# Designing a minibinder for a tick fatty acid-binding protein

The target is a fatty acid-binding protein from Ixodidae.

Target sequence: MASGLLGKWKLTESENFDDFLKELGVGLTWRKLAQTSKPSVELKCDGDKWSIKTSTLLKTSDVSFTLGQEFEEGRIDGVKVKSLCTLDGDKLVQKQFGDKEVTIVRELDNGQLKVTCKLNDVVAIRKYQRDE

Starting binder: DLERKIRRIRERTEQIILLIKFIIELISNLKNGESEDEEEDKMFIKMAIKRIVELIKEIIRVIKEMNQ

The predicted pose of the binder on its target:
Amino acid sequence: MASGLLGKWKLTESENFDDFLKELGVGLTWRKLAQTSKPSVELKCDGDKWSIKTSTLLKTSDVSFTLGQEFEEGRIDGVKVKSLCTLDGDKLVQKQFGDKEVTIVRELDNGQLKVTCKLNDVVAIRKYQRDE
Amino acid sequence: DLERKIRRIRERTEQIILLIKFIIELISNLKNGESEDEEEDKMFIKMAIKRIVELIKEIIRVIKEMNQ
Repeated sequence: MASGLLGKWKLTESENFDDFLKELGVGLTWRKLAQTSKPSVELKCDGDKWSIKTSTLLKTSDVSFTLGQEFEEGRIDGVKVKSLCTLDGDKLVQKQFGDKEVTIVRELDNGQLKVTCKLNDVVAIRKYQRDE
Repeated sequence: DLERKIRRIRERTEQIILLIKFIIELISNLKNGESEDEEEDKMFIKMAIKRIVELIKEIIRVIKEMNQ
């Protein structure tokens, strides 16, 4: 059940995220911040309406969307993009469209939130443990 | 529930310490000519200071909750 994704999570593992940010064109200062940051994420939903609140070292963002309906959001590099979120079984699949097509898949993996970010041939994996 | 509130204060304090270290590093880079983008670094310093103020306010809120 995708409902297993709901709740509060804290980053514990990050693999290849710097290369993902490089591929996206993110500058050195932001990448250094990302390496030291251990963000918290909170997922909520009510039916097909979802929200993802991310709290990083420098800011908190809150993105709301309806499954299957395109929405606008700020990509991590600051570019405004159109996105679409859908469910693939128990996985929340987020696609960010534009000059660079980014796919973010959120799923449960052994009680952890596993977030897979893909751009071109670059794949980053970040794992979060439940935070109460 | 008291442990949860103490944990929230600790986490915010650790974030403040990390932000201060980050600010010091950026200021050093600006002074030593080691900054790759001075305007970006100055902007990040301002953002970090603003974030520290927010974190202090959050800590104060938790302290007020403990005194209820």

All structures here are computed models, so every effect on binding is a prediction, not a measurement.

## Around the target's L57–L58 loop

What does L19Y+F44S+R51V do to the starting binder?

It scores below the start, which remains the working design. Binder L19, in helix 1, originally rests against target L57. In helix 2, F44 covers target T29, W30, L33 and L58, while R51 lies along L57 and L58 and hydrogen-bonds to S55 and the backbone of T56 and L57. The mutant has no reliable placement, so any of these contacts could be the costly loss.

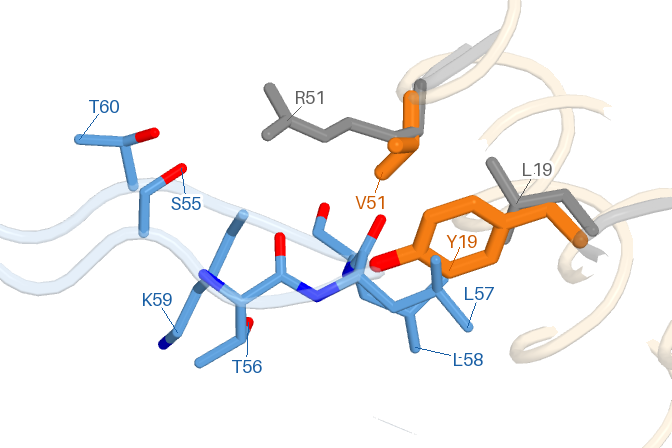
R51V and L19Y overlaid on the earlier pose, with old side chains gray, new ones orange and target residues S55 to T60 blue. Dashes in these pictures mark polar contacts in a single prediction; the description keeps to bonds found in a majority of the models.

How does R7K+R51L fare?

Predicted affinity falls. Binder R7, in helix 1, has no stable target partner, and lysine keeps its charge. Suspicion therefore rests on R51L, since a leucine side chain cannot hydrogen-bond to the target loop, although the mutant's binding position is uncertain.

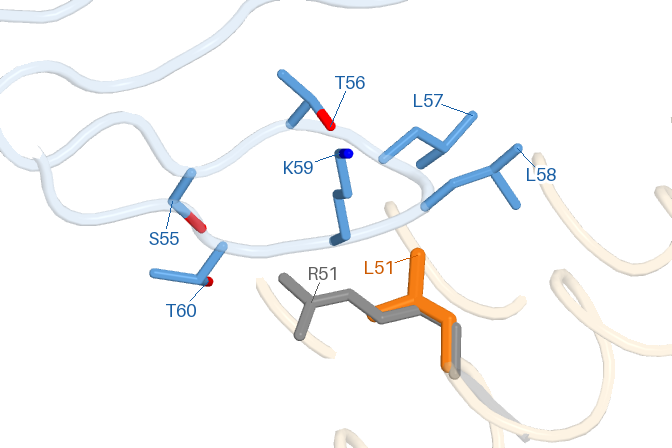
R51L overlaid on the earlier pose beside target S55 to T60.

What comes of R4W+D41L+F44I?

It scores about level with the working design and is not kept. In binder helix 2, L41 only grazes target T29, where D41 made a hydrogen bond, and I44 holds T29 and W30 but loses L33 and L58. In helix 1, W4 brushes target D131, and R7 gains a salt bridge to it. Gains may offset losses, or the lost contacts may matter little.

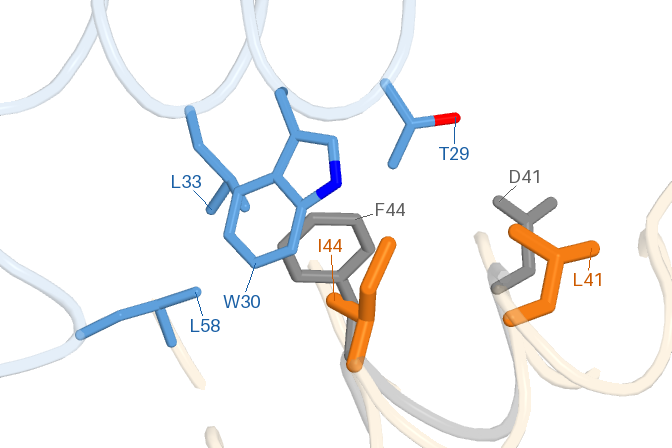
F44I and D41L with target T29, W30, L33 and L58.

Where does R4K+L18V+R51Y land?

It scores below the working design and cannot be placed with confidence. Binder position 4 has no steady contact to lose. Valine shortens L18, a helix 1 neighbor of target L57, and tyrosine lacks the charge and flexible reach of R51. Either edit could loosen the hold on the loop.

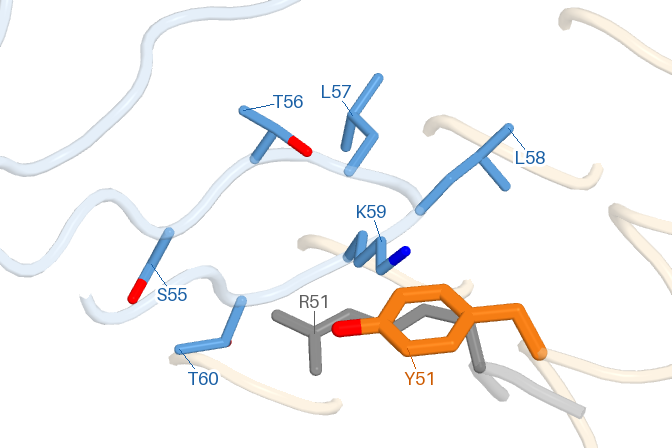
R51Y beside target S55 to T60.

What happens with L19F+F22L, both in helix 1?

Predicted affinity drops. Binder L19 sits against target L57 and F22 against target L33, but their replacements have no dependable pose. Both positions stay hydrophobic, which suggests that shape matters here too.

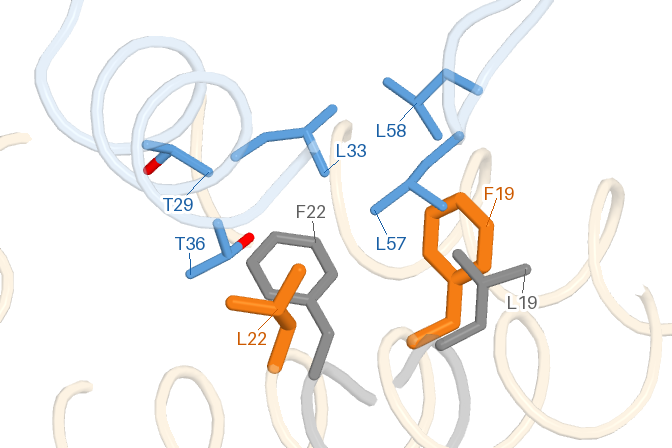
L19F and F22L with target T29, L33, T36, L57 and L58.

How does D41L+F44W+R51T, all in helix 2, compare?

It scores below the working design, with its contacts unresolved. The edits remove the binder's hydrogen-bonding partner for target T29, enlarge the ring beside W30 and put a short threonine by the L57 loop. D41L also occurs in the mutant that scored level, making F44W or R51T the likelier cause.

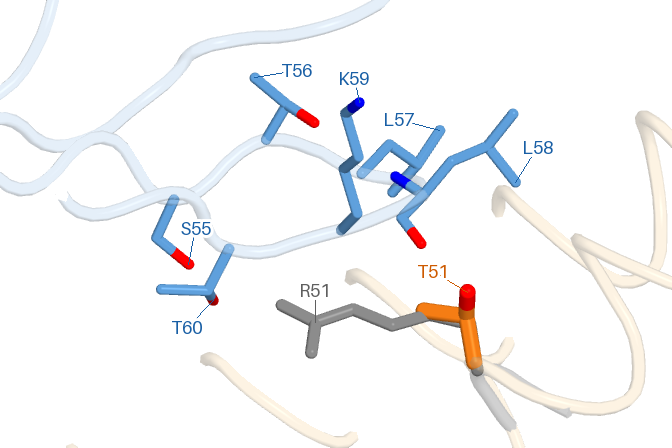
R51T overlaid on the earlier pose near target S55 to T60.

## The charged sites at target K32 and D131

What is the effect of E25S+N29D+D41N?

Predicted affinity rises, and this becomes the working design. In helix 1, the salt bridge to target K32 passes from binder E25 to D29, a previously unengaged position, while S25 hydrogen-bonds to the same lysine. Binder N41 preserves the hydrogen bond to target T29.

Elsewhere, binder F22 gains contact with K32 and loop residue E36 bonds to the target's L28 backbone. Binder R51 loses its bond to T56, and E11 nears the like-charged target D131. Surrounding K32 more fully plausibly helps, but no edit is isolated.

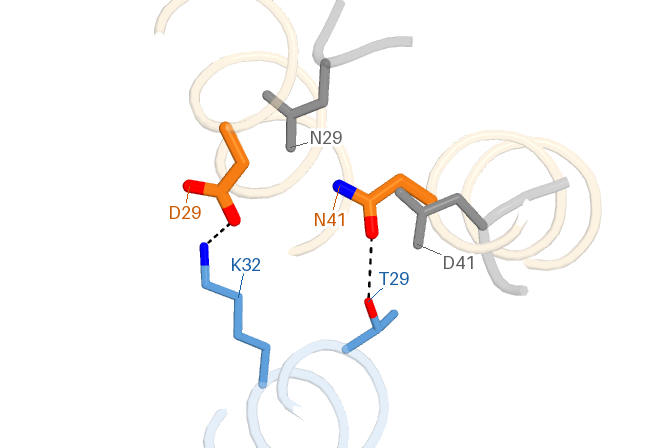
D41N and N29D with target T29 and K32.

What follows from R4K+R7K+I24R in helix 1?

The mutant scores above the working design and replaces it. Binder R7 only skimmed target E132, whereas K7 forms a salt bridge with D131. That pairing may explain the gain, though positions 4 and 24, without steady contacts before or after, could contribute indirectly.

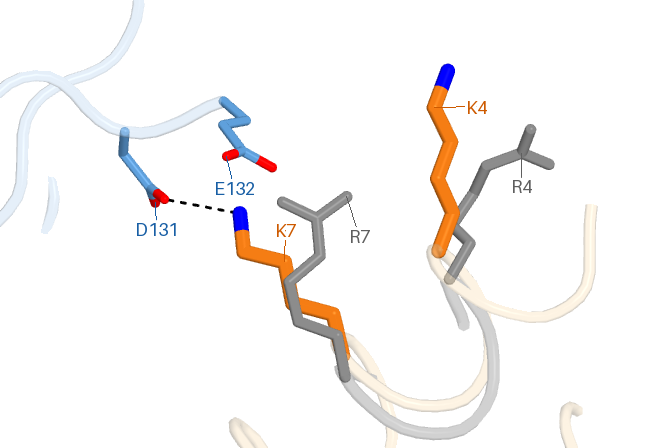
R7K and R4K with target D131 and E132.

## The target's helical face and its neighboring loops

How does the binder respond to F22H+M47V+R51E?

Predicted affinity falls steeply, and no trustworthy pose emerges. In the working design, binder F22 lies across target K32, L33 and T36, while R51 rests on L58 and M47, also in helix 2, just reaches it. A more polar ring at 22 and a reversed charge at 51 could each disturb this largely nonpolar packing.

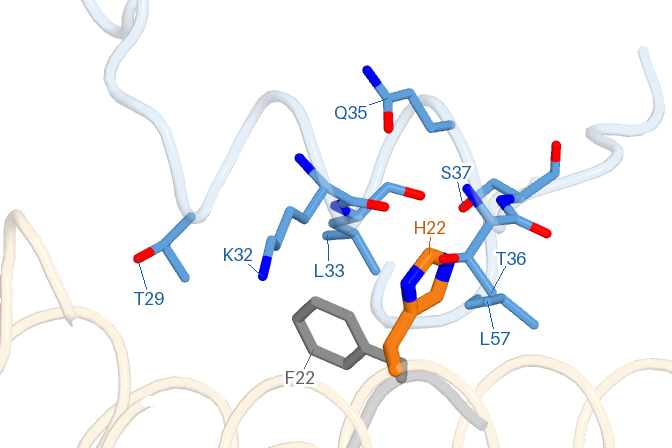
F22H overlaid on the earlier pose near target K32, L33 and T36.

What does K7H+Q15I+L26E do along helix 1?

It scores far below the working design. Binder K7 pairs with target D131, Q15 leans on L57 and L26 on T29. The new contacts are uncertain, but histidine is usually uncharged and so a poorer partner for aspartate, and glutamate brings charge to a site that leucine filled.

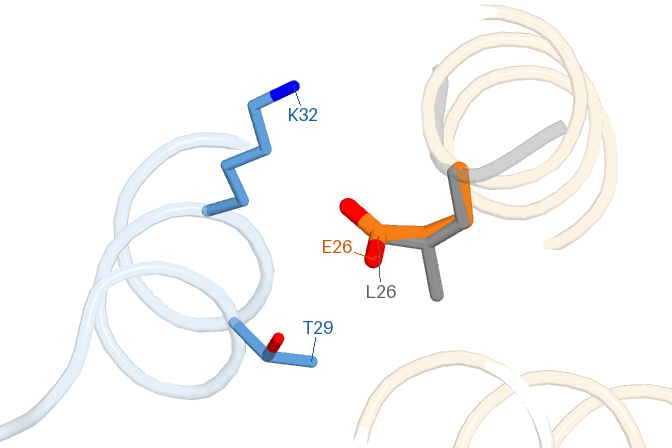
L26E overlaid on the earlier pose beside target T29 and K32.

Where does E11D+I27A+F44G stand?

It scores above the working design and is carried forward. In helix 1, the shorter D11 no longer sits near target D131, possibly easing repulsion, although binder K7 loses its salt bridge there. Position 27 stays off the interface. G44 keeps only a faint touch on target W30, where F44 covered T29, W30 and L58, and binder E40 now settles against T29. Removing the ring may let helix 2 sit differently, but the edits' shares cannot be separated.

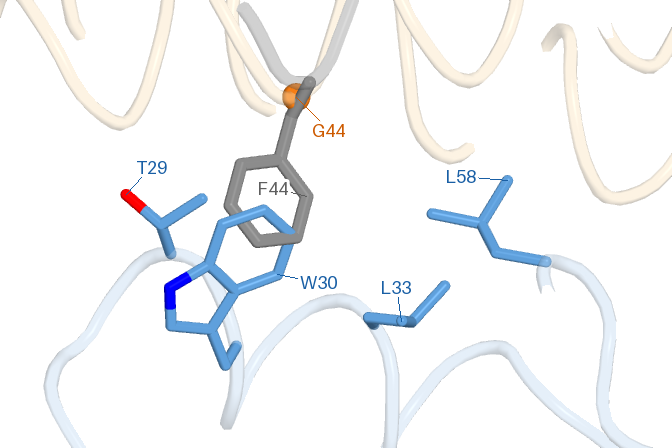
F44G with target T29, W30, L33 and L58.

What results from D1S+F22V+M43L?

Predicted affinity falls sharply. Binder positions 1, at the chain's tip, and 43, in helix 2, lack steady contacts in both designs. V22 still meets target L33 and T36 but loses the ring's contact with K32, so valine's short reach is the likeliest explanation.

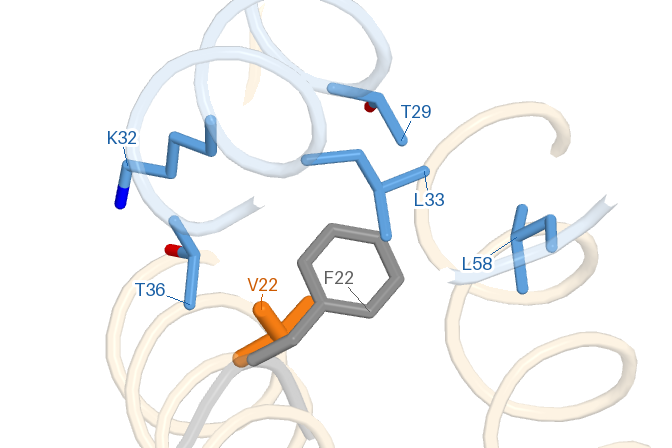
F22V near target K32, L33 and T36.

How does L18V+D29S+N41V turn out?

It scores far below the working design, without a credible bound arrangement. Binder L18 spans target T36 and L57, D29 pairs with K32, and N41 hydrogen-bonds to T29. The edits take away reach, charge and a polar group respectively, and each could contribute.

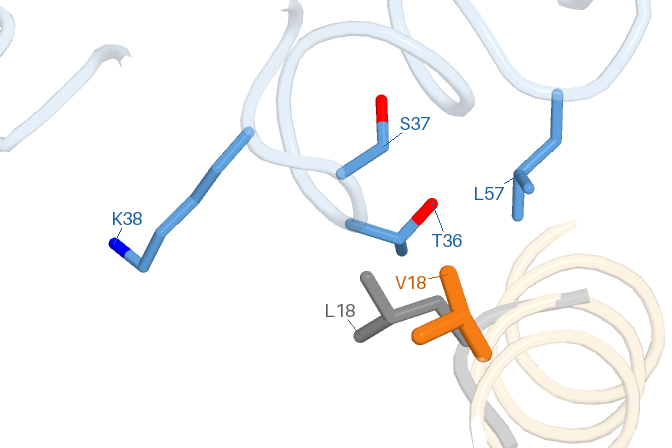
L18V with target T36, S37, K38 and L57.

What about F22V+L26H?

Predicted affinity plunges. Binder F22 and L26, a helical turn apart, together cover target T29, K32, L33 and T36. The mutant cannot be positioned reliably, but shrinking one and making the other more polar probably breaks up this patch, in keeping with the other F22V result.

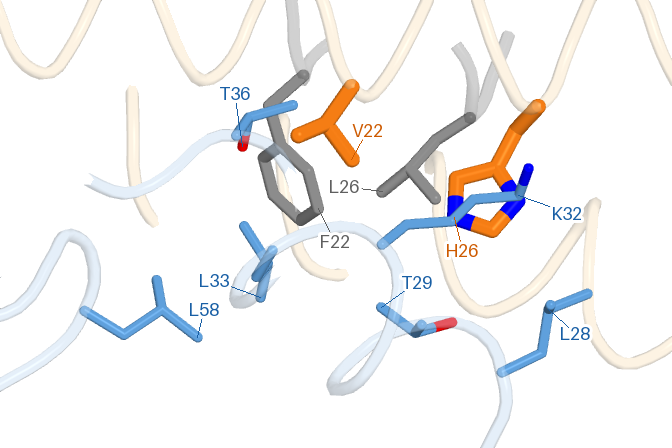
F22V and L26H near target T29, K32, L33 and T36.

How does L26I+D29S+E36D compare?

It scores below the working design. Binder I26 hardly reaches target T29, whereas L26 lay against both T29 and K32, and S29 offers K32 a hydrogen bond in place of a salt bridge. Binder E40 also leaves T29. Because D36 in the binder's loop retains the packing and backbone bond with target L28, the helix 1 edits seem more responsible.

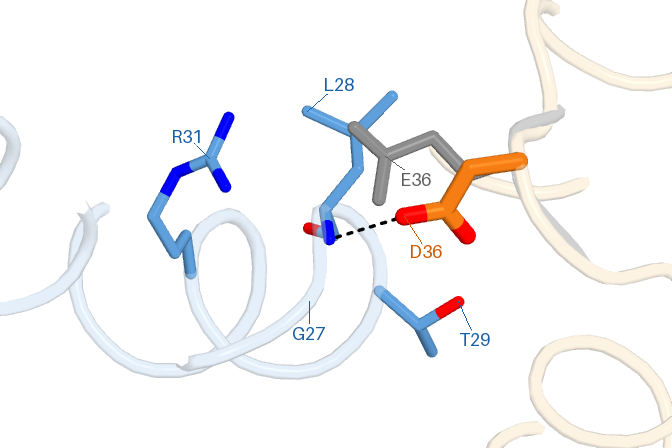
E36D with target G27, L28, T29 and R31.

What happens with S35A+M43L?

Predicted affinity rises, and both edits join the working design. Binder loop position 35 has no stable contact either way. L43 lightly touches target W30, which M43 did not, and binder K21 gains packing against target T36. These small changes do not clearly explain the gain.

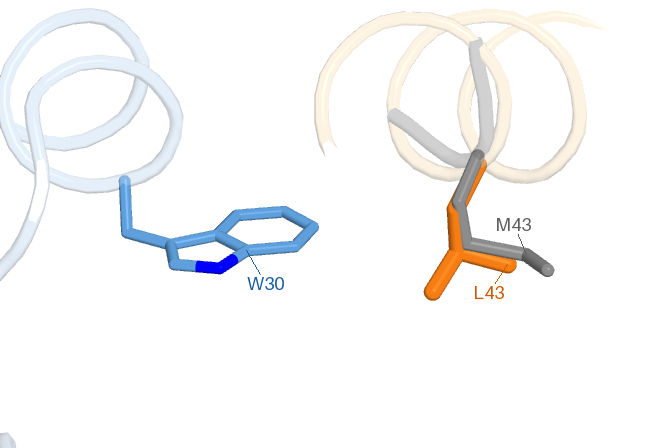
M43L beside target W30.

What is the outcome of L18A+L19F+D29K?

The mutant scores far below the working design, and its pose is unresolved. Binder L18 and L19 both meet target L57, with L18 also reaching T36, so alanine may leave a gap and phenylalanine may crowd the loop. D29K replaces the salt-bridge partner of target K32 with a charge expected to repel it.

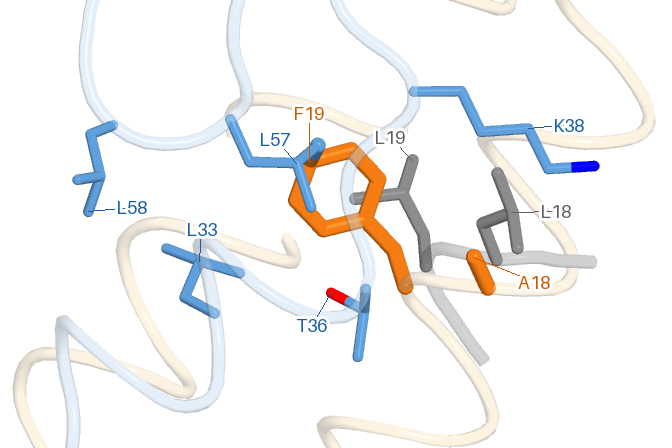
L19F and L18A near target T36, L57 and L58.

Where does F22L+E40K+A48S land?

Predicted affinity is essentially unchanged, and the edits are not kept. Binder L22 maintains the ring's contacts with target K32, L33 and T36. In helix 2, K40 stays against target T29 but gives up E40's packing and hydrogen bond with W30, while S48, like alanine, just brushes L58. Binder L18 and K21 lose T36. Leucine thus seems tolerable at 22, hinting that L19F is the burden in L19F+F22L, though the backgrounds differ.

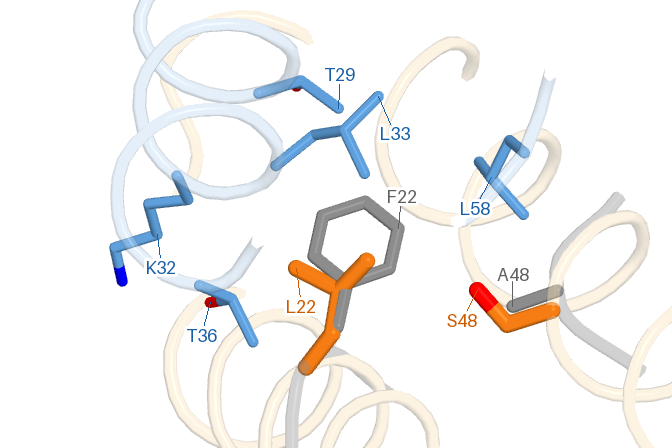
F22L and A48S near target K32, L33, T36 and L58.

## The whole interface

The best design overall is the one reached with S35A+M43L. It scores far above the start, has a confidently modeled interface and carries R4K+R7K+E11D+I24R+E25S+I27A+N29D+S35A+D41N+M43L+F44G.

Final binder: DLEKKIKRIRDRTEQIILLIKFIRSLASDLKNGEAEDEEENKLGIKMAIKRIVELIKEIIRVIKEMNQ

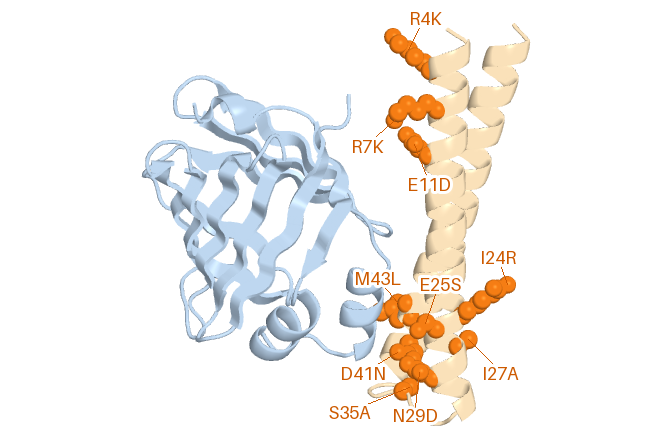
The final complex, with the target pale blue, the binder pale orange and side chains that differ from the start as orange spheres.

The predictions favor a hydrophobic stripe on binder helix 1: L18 and L19, assisted by Q15, against target L57, and F22 and L26 across the target helix from T29 to T36. Position 22 appears to need a nonpolar side chain long enough to reach K32, either phenylalanine or leucine. That target lysine is best served by an acidic residue at binder 29 and a hydrogen-bonding one at 25.

Around this stripe, the favored design sets binder E36 against target L28, E40 against T29 and W30, and a polar N41 beside T29. Binder M47 and R51 lay long side chains on target L58, while position 44 needs no large group. Near target D131, the predictions lean toward a shorter acid at binder 11 and lysine at 7, whose salt bridge is present again in the final model.

They disfavor shrinking L18, aromatic rings at 19, valine or histidine at 22, replacing L26 or R51, and removing the negative charge at 29. Each of these comes bundled with other edits, so the preferences are inferred from patterns across mutants.